Antibody design against a PLP-dependent transferase

The target was a PLP-dependent transferase from Atopobiaceae, possibly a single domain of it: MADARYGSGLVPGGAGAGPLPSLEALGALSREMGSERWRLCSDVAQVVASYLACHPRVARVRYPGLREDALYGRASCELVGGFGPIVCYEDAATGEWHTLDLTDETDARAVIARLG

The starting antibody Fv, numbered sequentially along each chain, was: VH: EVQLVESGPALVKPTQTLTLTCSFSGFSLDDPIGSISWIRQPPGKALEWLALIQTSLDIGYITYSSSLKTRLTISKDTSKSQVVLTMTNMDPVDTATYYCARSYAYQNNDDKGFNLWGRGTLVTVSS VL: QPVLTQPPSASGTPGQRVTISCSGSSSNIGRMAVSWYQQVPGTAPKLLIYGNSNRPSGVPDRFSGSKSATSASLAISGLQSEDEADYYCAAWDVGPDPSGVFGGGTKLTVL

Predicted starting complex, target first:
């Protein structure tokens, strides 16, 4: 069984796949991180996911905290204190999916500046 | 109902800086706007996209037409429900109707259409 | 200079079907959704089709859009005199400098 923890068991997805961790894995990661770290990285990830959702080079975004995401309904009921640090997006030019692990990020502006 | 209204000078002289404002009429907290683009149309010619600013975030994505980006600045003032475009060094070839238009907020990752347009404002650049 | 290529004009008689083509490249139509706009002279453009083939509320189902490879097509069936307008395709171009791109427009005449 693949490691449920984010960042240690994930490989950036190829074309056609945008794997978010399961809600079970996100719940386990939340308990491991503790509520303060979880909230902080979730706040950063929420802003970054919203930024990417309107970005012309991004065809699709997956983040449980986006209202349009298929996991939003379940995640909003099952996760506490935020939706976690994992954002996945599809590059519109190549069709490749990328996974952002924002666990150690405290400043959404800095992340956005690196994404361009 | 959200409406977009462009405002700015009808006439500018060559080399002057044009400043255009897109104001949100009928805006409410329950009717968010995802992004605003500026698009122009010279008389009798095609539409030309100029710039986009994501308005739904304080730190929103901004991009410019590659051919015009050294002359363009787009910004927003959310407290006034306004987006502002500045274009430097105006020339008679910049004579056009200037529109602001809303891109729909992120839905299904695929929909980037301009679903709401202002009425446009004609800017004539004449020496 | 329009990035997307459309025929400059098209015509049809009431009740007939007209199609308008839009040709792009792999960095725009090949990767990104196409939208179509109707512009009655003297007015702002109006969204007609988004996401290649979806109609916004209020647009009649006689308007339809499709896309294949790097080209897109707008079809108008049951042509009516009020359909006489300019029609533009648009997409995002995801080249090195991402930008919105429009076609050159097609003037549709209803005979």
């Amino acid at each position: 069984m693949a490691d449920a923890r984010y960042g240690s068991g994930l490989v950036p997805g190829g074309a056609g796949a945008g794997p978010l961790p399961s809600l079970e894995a996100l719940g386990a990661l939340s308990r491991e991180m503790g509520s303060e770290r979880w909230r902080l990285c979730s706040d950063v990830a929420q802003v970054v996911a919203s930024y990417l959702a309107c970005h012309p080079r991004v065809a699709r975004v997956r983040y449980p905290g986006l209202r349009e995401d298929a996991l939003y309904g379940r995640a909003s009921c099952e996760l506490v204190g935020g939706f976690g640090p994992i954002v996945c997006y599809e590059d519109a030019a190549t069709g490749e999916w990328h996974t952002l692990d924002l666990t150690d990020e405290t400043d959404a502006r800095a992340v956005i500046a690196r994404l361009g | 109902e959200v409406q977009l209204v462009e405002s700015g000078p009808a006439l500018v002289k060559p080399t002057q800086t044009l400043t255009l404002t897109c104001s949100f009429s009928g805006f409410s907290l329950d009717d968010p706007i995802g992004s605003i683009s500026w698009i122009r149309q010279p008389p009798g010619k095609a539409l030309e996209w100029l710039a986009l600013i994501q308005t739904s975030l304080d730190i929103g994505y901004i991009t410019y037409s590659s051919s015009l980006k050294t002359r363009l600045t787009i910004s927003k003032d959310t407290s006034k429900s306004q987006v502002v475009l500045t274009m430097t060094n105006m020339d008679p070839v910049d004579t056009a109707t200037y529109y602001c238009a809303r891109s729909y907020a992120y839905q299904n990752n695929d929909d980037k259409g301009f679903n709401l347009w202002g009425r446009g404002t004609l800017v004539t650049v004449s020496s | 200079q329009p990035v997307l290529t459309q025929p400059p004009s098209a015509s049809g008689t009431p009740g007939q079907r007209v199609t308008i083509s839009c040709s792009g490249s792999s960095s725009n139509i090949g990767r990104m959704a196409v939208s179509w706009y109707q512009q009655v002279p003297g007015t702002a453009p109006k969204l007609l089709i988004y996401g290649n083939s979806n109609r916004p509320s209020g647009v009649p189902d006689r308007f339809s859009g499709s896309k294949s490879a790097t080209s897109a097509s707008l079809a108008i069936s049951g042509l009516q005199s009020e359909d006489e307008a300019d029609y533009y395709c648009a997409a995002w171009d995801v080249g090195p400098d991402p930008s919105g791109v429009f076609g050159g427009g097609t003037k549709l005449t209803v005979l």

All the structures and binding outcomes that follow were computed, not measured.

Step 1. We began with three changes: heavy-chain isoleucine 33 to proline, heavy-chain asparagine 108 to glycine and light-chain methionine 32 to arginine. Once these were introduced, the predicted interaction strengthened. Both heavy-chain positions had been idle. Now Pro33, in CDR-H1, rested against target Ser50, and Gly108, in CDR-H3, hydrogen-bonded backbone to backbone with target Ala59. Light-chain Arg32 traded methionine's contact with target Ala92 for a hydrogen bond to target Pro56's backbone. The credit could not be divided, and all three entered the parent sequence.

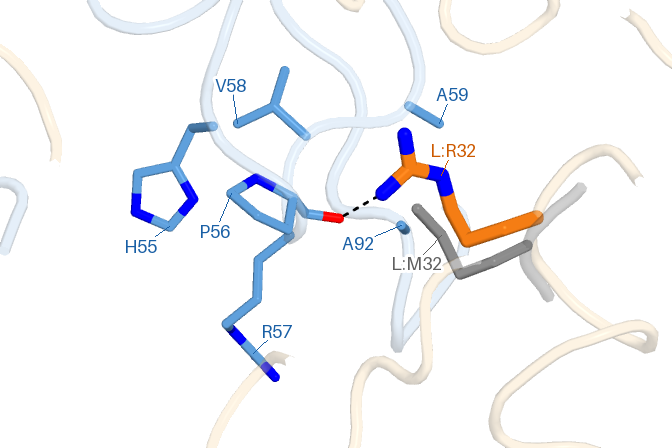
Light-chain methionine 32 to arginine near target Pro56 and Ala92, with the old side chain gray, the new one orange and target residues blue. Dashes in these pictures mark polar contacts in a single prediction; the text goes by what most predictions agree on, which may be fewer bonds.

Step 2. Next came heavy-chain glycine 60 to aspartate, in CDR-H2. This variant was expected to bind less tightly than the parent sequence. Glycine had grazed target Tyr51, aspartate found no partner, and heavy-chain Leu57 slid from target Ser50 and Tyr51 to Ala108. Perhaps the loop needed glycine's flexibility, so we kept it.

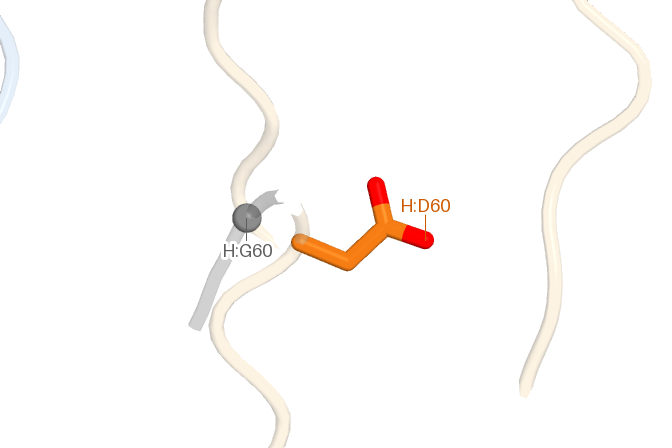
Heavy-chain glycine 60 to aspartate, with the old binder overlaid on the new pose.

Step 3. We changed heavy-chain proline 32 to serine, glutamine 107 to aspartate and asparagine 109 to glutamine. With these in place, the modelled binder held the target more loosely. Gln107 had lain against target Val61, Leu66 and Glu68, whereas Asp107, shorter and perhaps repelled by that glutamate, held nothing. Ser32 lost a faint touch on target Glu68, though Gln109 reached target Arg60. We kept none of them.

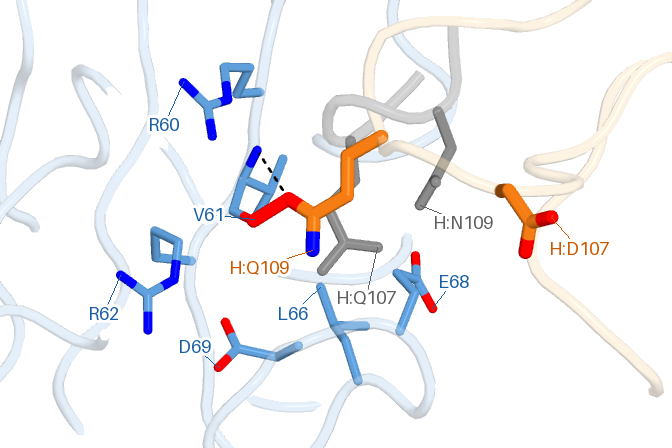
Heavy-chain glutamine 107 to aspartate and asparagine 109 to glutamine near target Arg60 and Glu68, old binder overlaid on the new pose.

Step 4. Here we combined heavy-chain leucine 57 to arginine, heavy-chain glycine 60 to phenylalanine and light-chain proline 98 to glycine. Against the parent sequence, the variant lost heavily on predicted affinity. It could not be placed reliably, so we had only the old contacts: Leu57 against target Val47, Ser50 and Tyr51, and Pro98 against target Pro56 and Arg57. Added charge, added bulk or lost rigidity could each have been responsible.

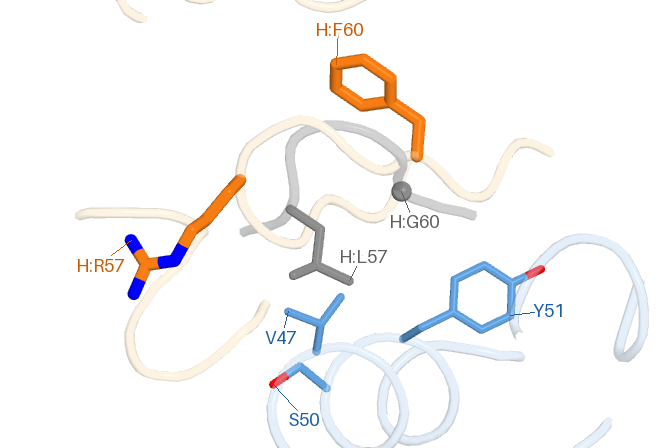
Heavy-chain leucine 57 to arginine and glycine 60 to phenylalanine near target Ser50 and Tyr51, overlaid on the earlier pose.

Step 5. For heavy-chain serine 35 to alanine, computed affinity stayed about level. Serine had only brushed target Cys54 and alanine made no lasting contact, so the hydroxyl seemed dispensable. The parent sequence stood.

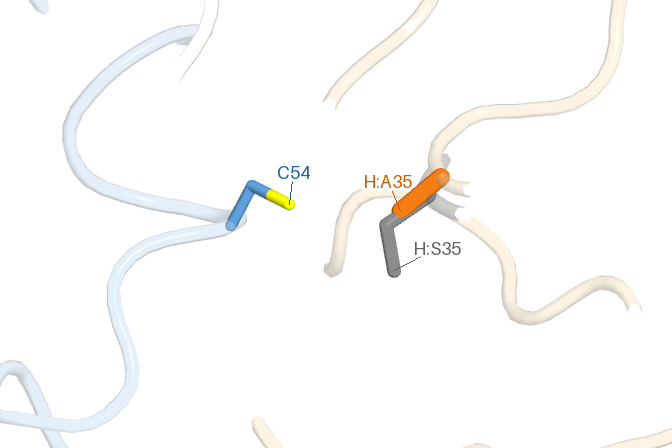
Heavy-chain serine 35 to alanine near target Cys54.

Step 6. Once heavy-chain tyrosine 106 to glycine, glutamine 107 to aspartate and asparagine 109 to arginine were introduced, the predicted interaction weakened. Gly106 gave up tyrosine's contact with target Cys54 and backbone bond to Ala53. Asp107 exchanged glutamine's packing for a backbone bond to target Val61. Arg109 lay beside target Arg60, where like charges may have repelled. We dropped the set.

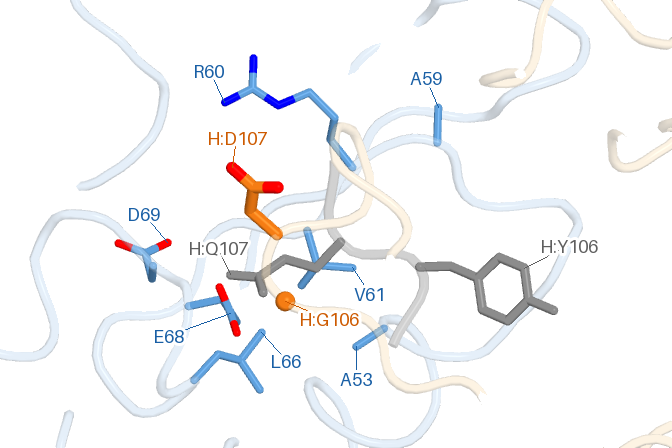
Heavy-chain glutamine 107 to aspartate and tyrosine 106 to glycine near target Ala53, Val61 and Glu68.

Step 7. We then tried heavy-chain leucine 57 to tyrosine, heavy-chain glutamine 107 to phenylalanine and light-chain proline 98 to glutamate. The variant was expected to bind far less tightly than the parent sequence. Each change replaced a residue nestled against the target with something bulkier or charged, but without a trustworthy pose we could blame none individually.

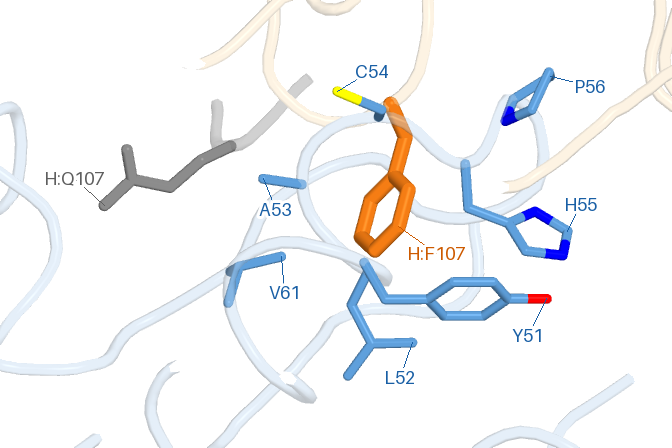
Heavy-chain glutamine 107 to phenylalanine near target Cys54 and Val61, overlaid on the earlier pose.

Step 8. With heavy-chain serine 35 to alanine, glycine 108 to asparagine and aspartate 111 to asparagine, the modelled binder bound much as before. None of the new residues held the target. The backbone bond from position 108 to target Ala59 vanished, while light-chain Arg32 gained one to target Val58, possibly compensating. The parent sequence stayed.

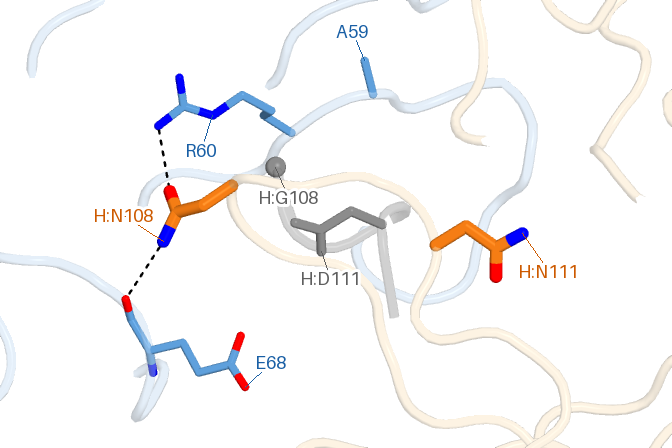
Heavy-chain glycine 108 to asparagine and aspartate 111 to asparagine near target Ala59, Arg60 and Glu68.

Step 9. We changed heavy-chain glycine 34 to threonine, glutamine 54 to valine and tyrosine 106 to glycine. Against the parent sequence, this variant won on predicted affinity. Gln54, in CDR-H2, had touched target Cys54 and hydrogen-bonded to Ser50's backbone. Valine surrendered that bond but settled against target Tyr51 and Cys54, suggesting that this helical face suited a compact nonpolar group. Thr34 and Gly106 only skimmed the target. All three were carried forward.

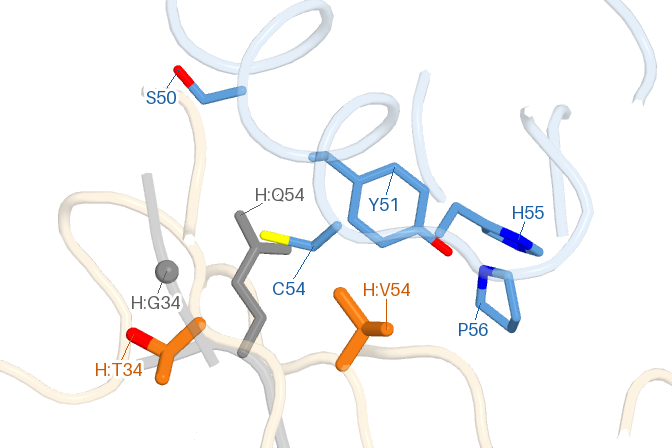
Heavy-chain glutamine 54 to valine and glycine 34 to threonine near target Ser50, Tyr51 and Cys54.

Step 10. For heavy-chain glycine 106 to alanine, predicted affinity was essentially unchanged. Glycine had brushed target Ser50, Ala53, Cys54 and Leu66, and alanine brushed Glu68. Neither seemed to contribute much, and glycine remained.

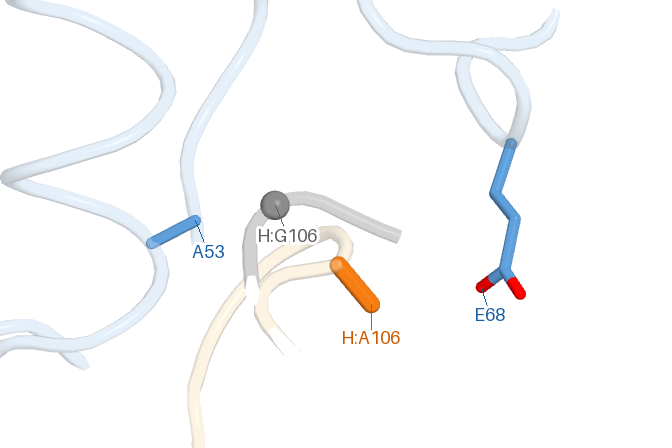
Heavy-chain glycine 106 to alanine near target Ala53 and Glu68, old binder overlaid on the new pose.

Step 11. Once light-chain proline 98 to leucine was introduced in CDR-L3, the computed interaction weakened. Both residues lay against target Pro56 and Arg57, so local contacts did not explain it. Farther away, heavy-chain Leu57 and Ile59 let go of target Ala108 and Ile112, respectively. Proline's rigid ring may have helped seat the antibody, and we retained it.

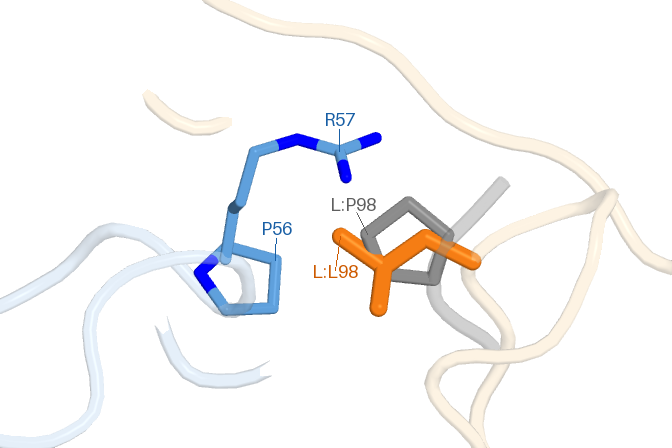
Light-chain proline 98 to leucine beside target Pro56 and Arg57.

Step 12. The heavy-chain tyrosine 61 to isoleucine variant was expected to bind far less tightly than the parent sequence. Tyrosine, in CDR-H2, had spanned target His55, Pro56 and Gly116, and with isoleucine no dependable pose emerged. A branched side chain probably could not replace a flat ring against histidine and proline. Tyrosine stayed.

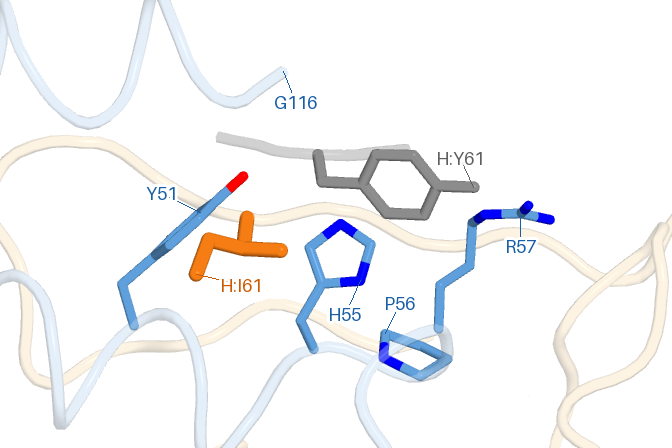
Heavy-chain tyrosine 61 to isoleucine near target His55, Pro56 and Gly116.

Step 13. With heavy-chain serine 35 to asparagine, heavy-chain aspartate 110 to leucine and light-chain arginine 32 to methionine, modelled binding remained much the same. Met32 still touched target Ala92 but lacked arginine's bonds to the target backbone at Pro56 and Val58. Asn35 gained a bond to target Cys54's backbone, perhaps offsetting this, and Leu110 found no partner. We adopted nothing.

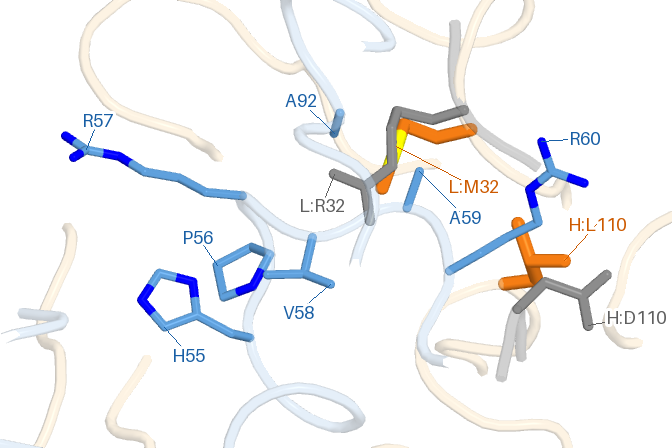
Light-chain arginine 32 to methionine and heavy-chain aspartate 110 to leucine near target Pro56, Val58 and Ala92.

Step 14. We combined heavy-chain threonine 34 to isoleucine, aspartate 58 to glutamate and tyrosine 61 to phenylalanine. Against the parent sequence, the variant lost on predicted affinity. Phe61 still covered target His55 and Pro56, but exchanged Gly116 for Tyr51. Ile34 and Glu58 offered little contact. The pose shifted, pulling heavy-chain Pro33 off target Ser50 and Tyr51, which may explain the loss. The set was dropped.

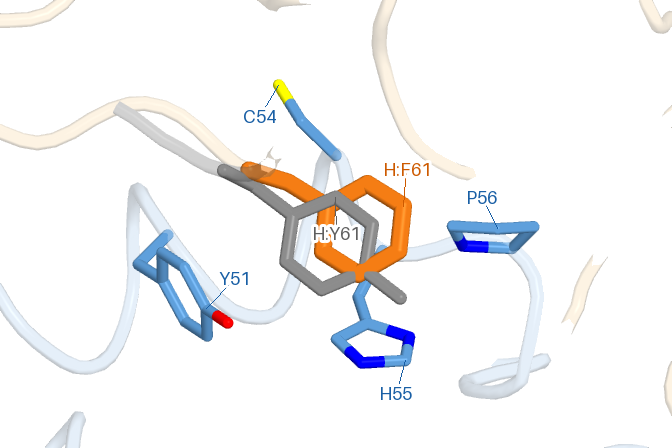
Heavy-chain tyrosine 61 to phenylalanine near target Tyr51, His55 and Pro56, old binder overlaid on the new pose.

Step 15. For heavy-chain aspartate 58 to alanine, tyrosine 61 to asparagine and tyrosine 104 to valine, computed affinity fell steeply. No credible pose remained. Asp58 and Tyr104 had hardly touched the target, so, given step 12, losing the ring at 61 was the likeliest cause.

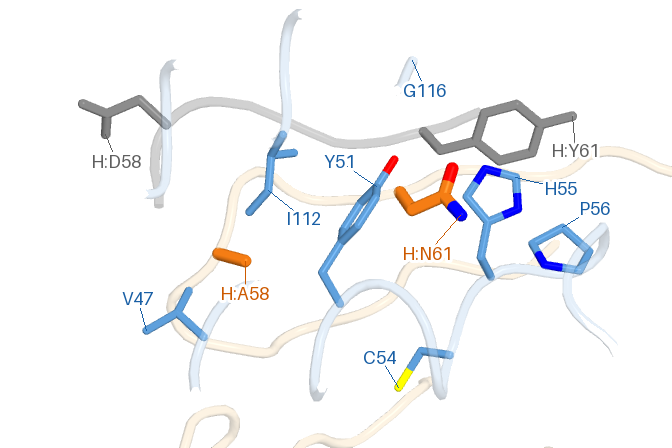
Heavy-chain tyrosine 61 to asparagine and aspartate 58 to alanine near target His55, Pro56 and Ile112.

Step 16. Once heavy-chain serine 103 to methionine was introduced in CDR-H3, the predicted interaction strengthened. Serine had made no lasting contact, whereas methionine reached target Cys54. Its long, flexible, nonpolar side chain plausibly filled space beside the cysteine. Met103 joined the parent sequence.

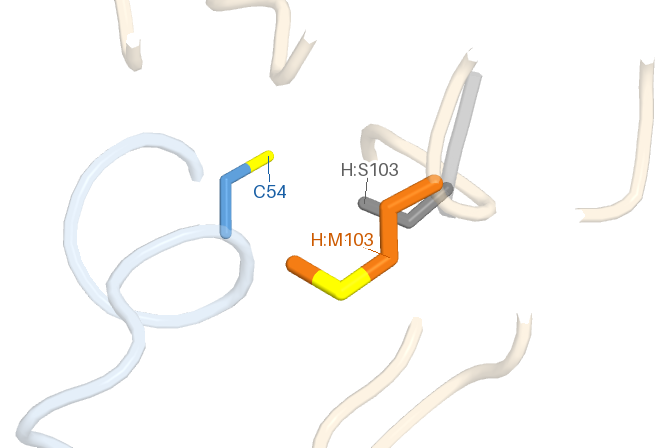
Heavy-chain serine 103 to methionine beside target Cys54.

Step 17. The heavy-chain valine 54 to glutamine variant was expected to bind less tightly than the parent sequence. Glutamine recovered its bond to target Ser50's backbone but lost valine's contact with Tyr51. The pose shifted, and even a new salt bridge from heavy-chain Asp31 to target Arg67 did not compensate. This isolated reversal supported valine's part in step 9, so valine stayed.

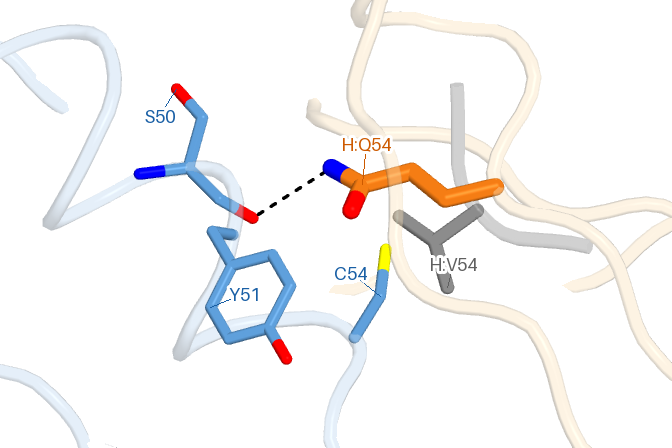
Heavy-chain valine 54 to glutamine near target Ser50, Tyr51 and Cys54, old binder overlaid on the new pose.

The best design came from step 16 and carried the changes from steps 1, 9 and 16. It was predicted to bind far better than the start, with a moderately confident interface. Its sequence was: VH: EVQLVESGPALVKPTQTLTLTCSFSGFSLDDPPTSISWIRQPPGKALEWLALIVTSLDIGYITYSSSLKTRLTISKDTSKSQVVLTMTNMDPVDTATYYCARMYAGQGNDDKGFNLWGRGTLVTVSS VL: QPVLTQPPSASGTPGQRVTISCSGSSSNIGRRAVSWYQQVPGTAPKLLIYGNSNRPSGVPDRFSGSKSATSASLAISGLQSEDEADYYCAAWDVGPDPSGVFGGGTKLTVL

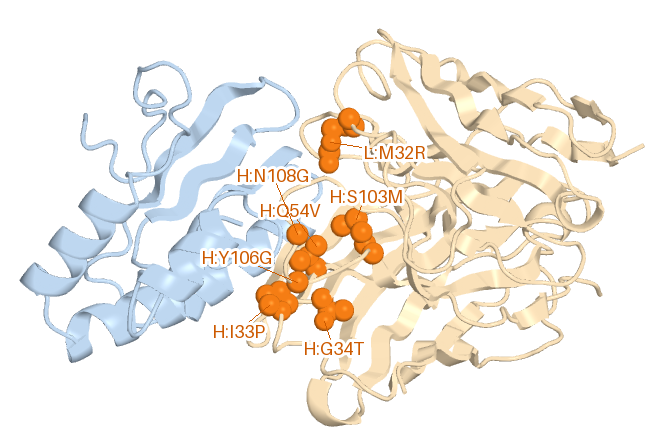
The final complex, with the target pale blue, the binder pale orange and side chains differing from the start as orange spheres.

So what did this target want? The predictions favored covering target Tyr51 through Arg57 with largely nonpolar side chains: compact valine at heavy-chain 54, long methionine at heavy-chain 103, tyrosine's ring at heavy-chain 61 and rigid proline at light-chain 98. Heavy-chain Leu57 and Ile59 extended that cover to the target helix bearing Arg109 and Ile112. Around the edges, the final model paired heavy-chain Lys112 with target Glu68 and light-chain Asp97 with target Arg57, although neither salt bridge was tested. Heavy-chain positions 35 and 106 appeared tolerant.

The predictions argued against removing the ring at heavy-chain 61, replacing heavy-chain Gly60 or light-chain Pro98, or trading packing for a hydrogen bond at heavy-chain 54. Less certainly, because these changes came only in combination, they also disfavored replacing heavy-chain Leu57, putting aspartate at heavy-chain 107 near target Glu68, or putting arginine at heavy-chain 109 beside target Arg60.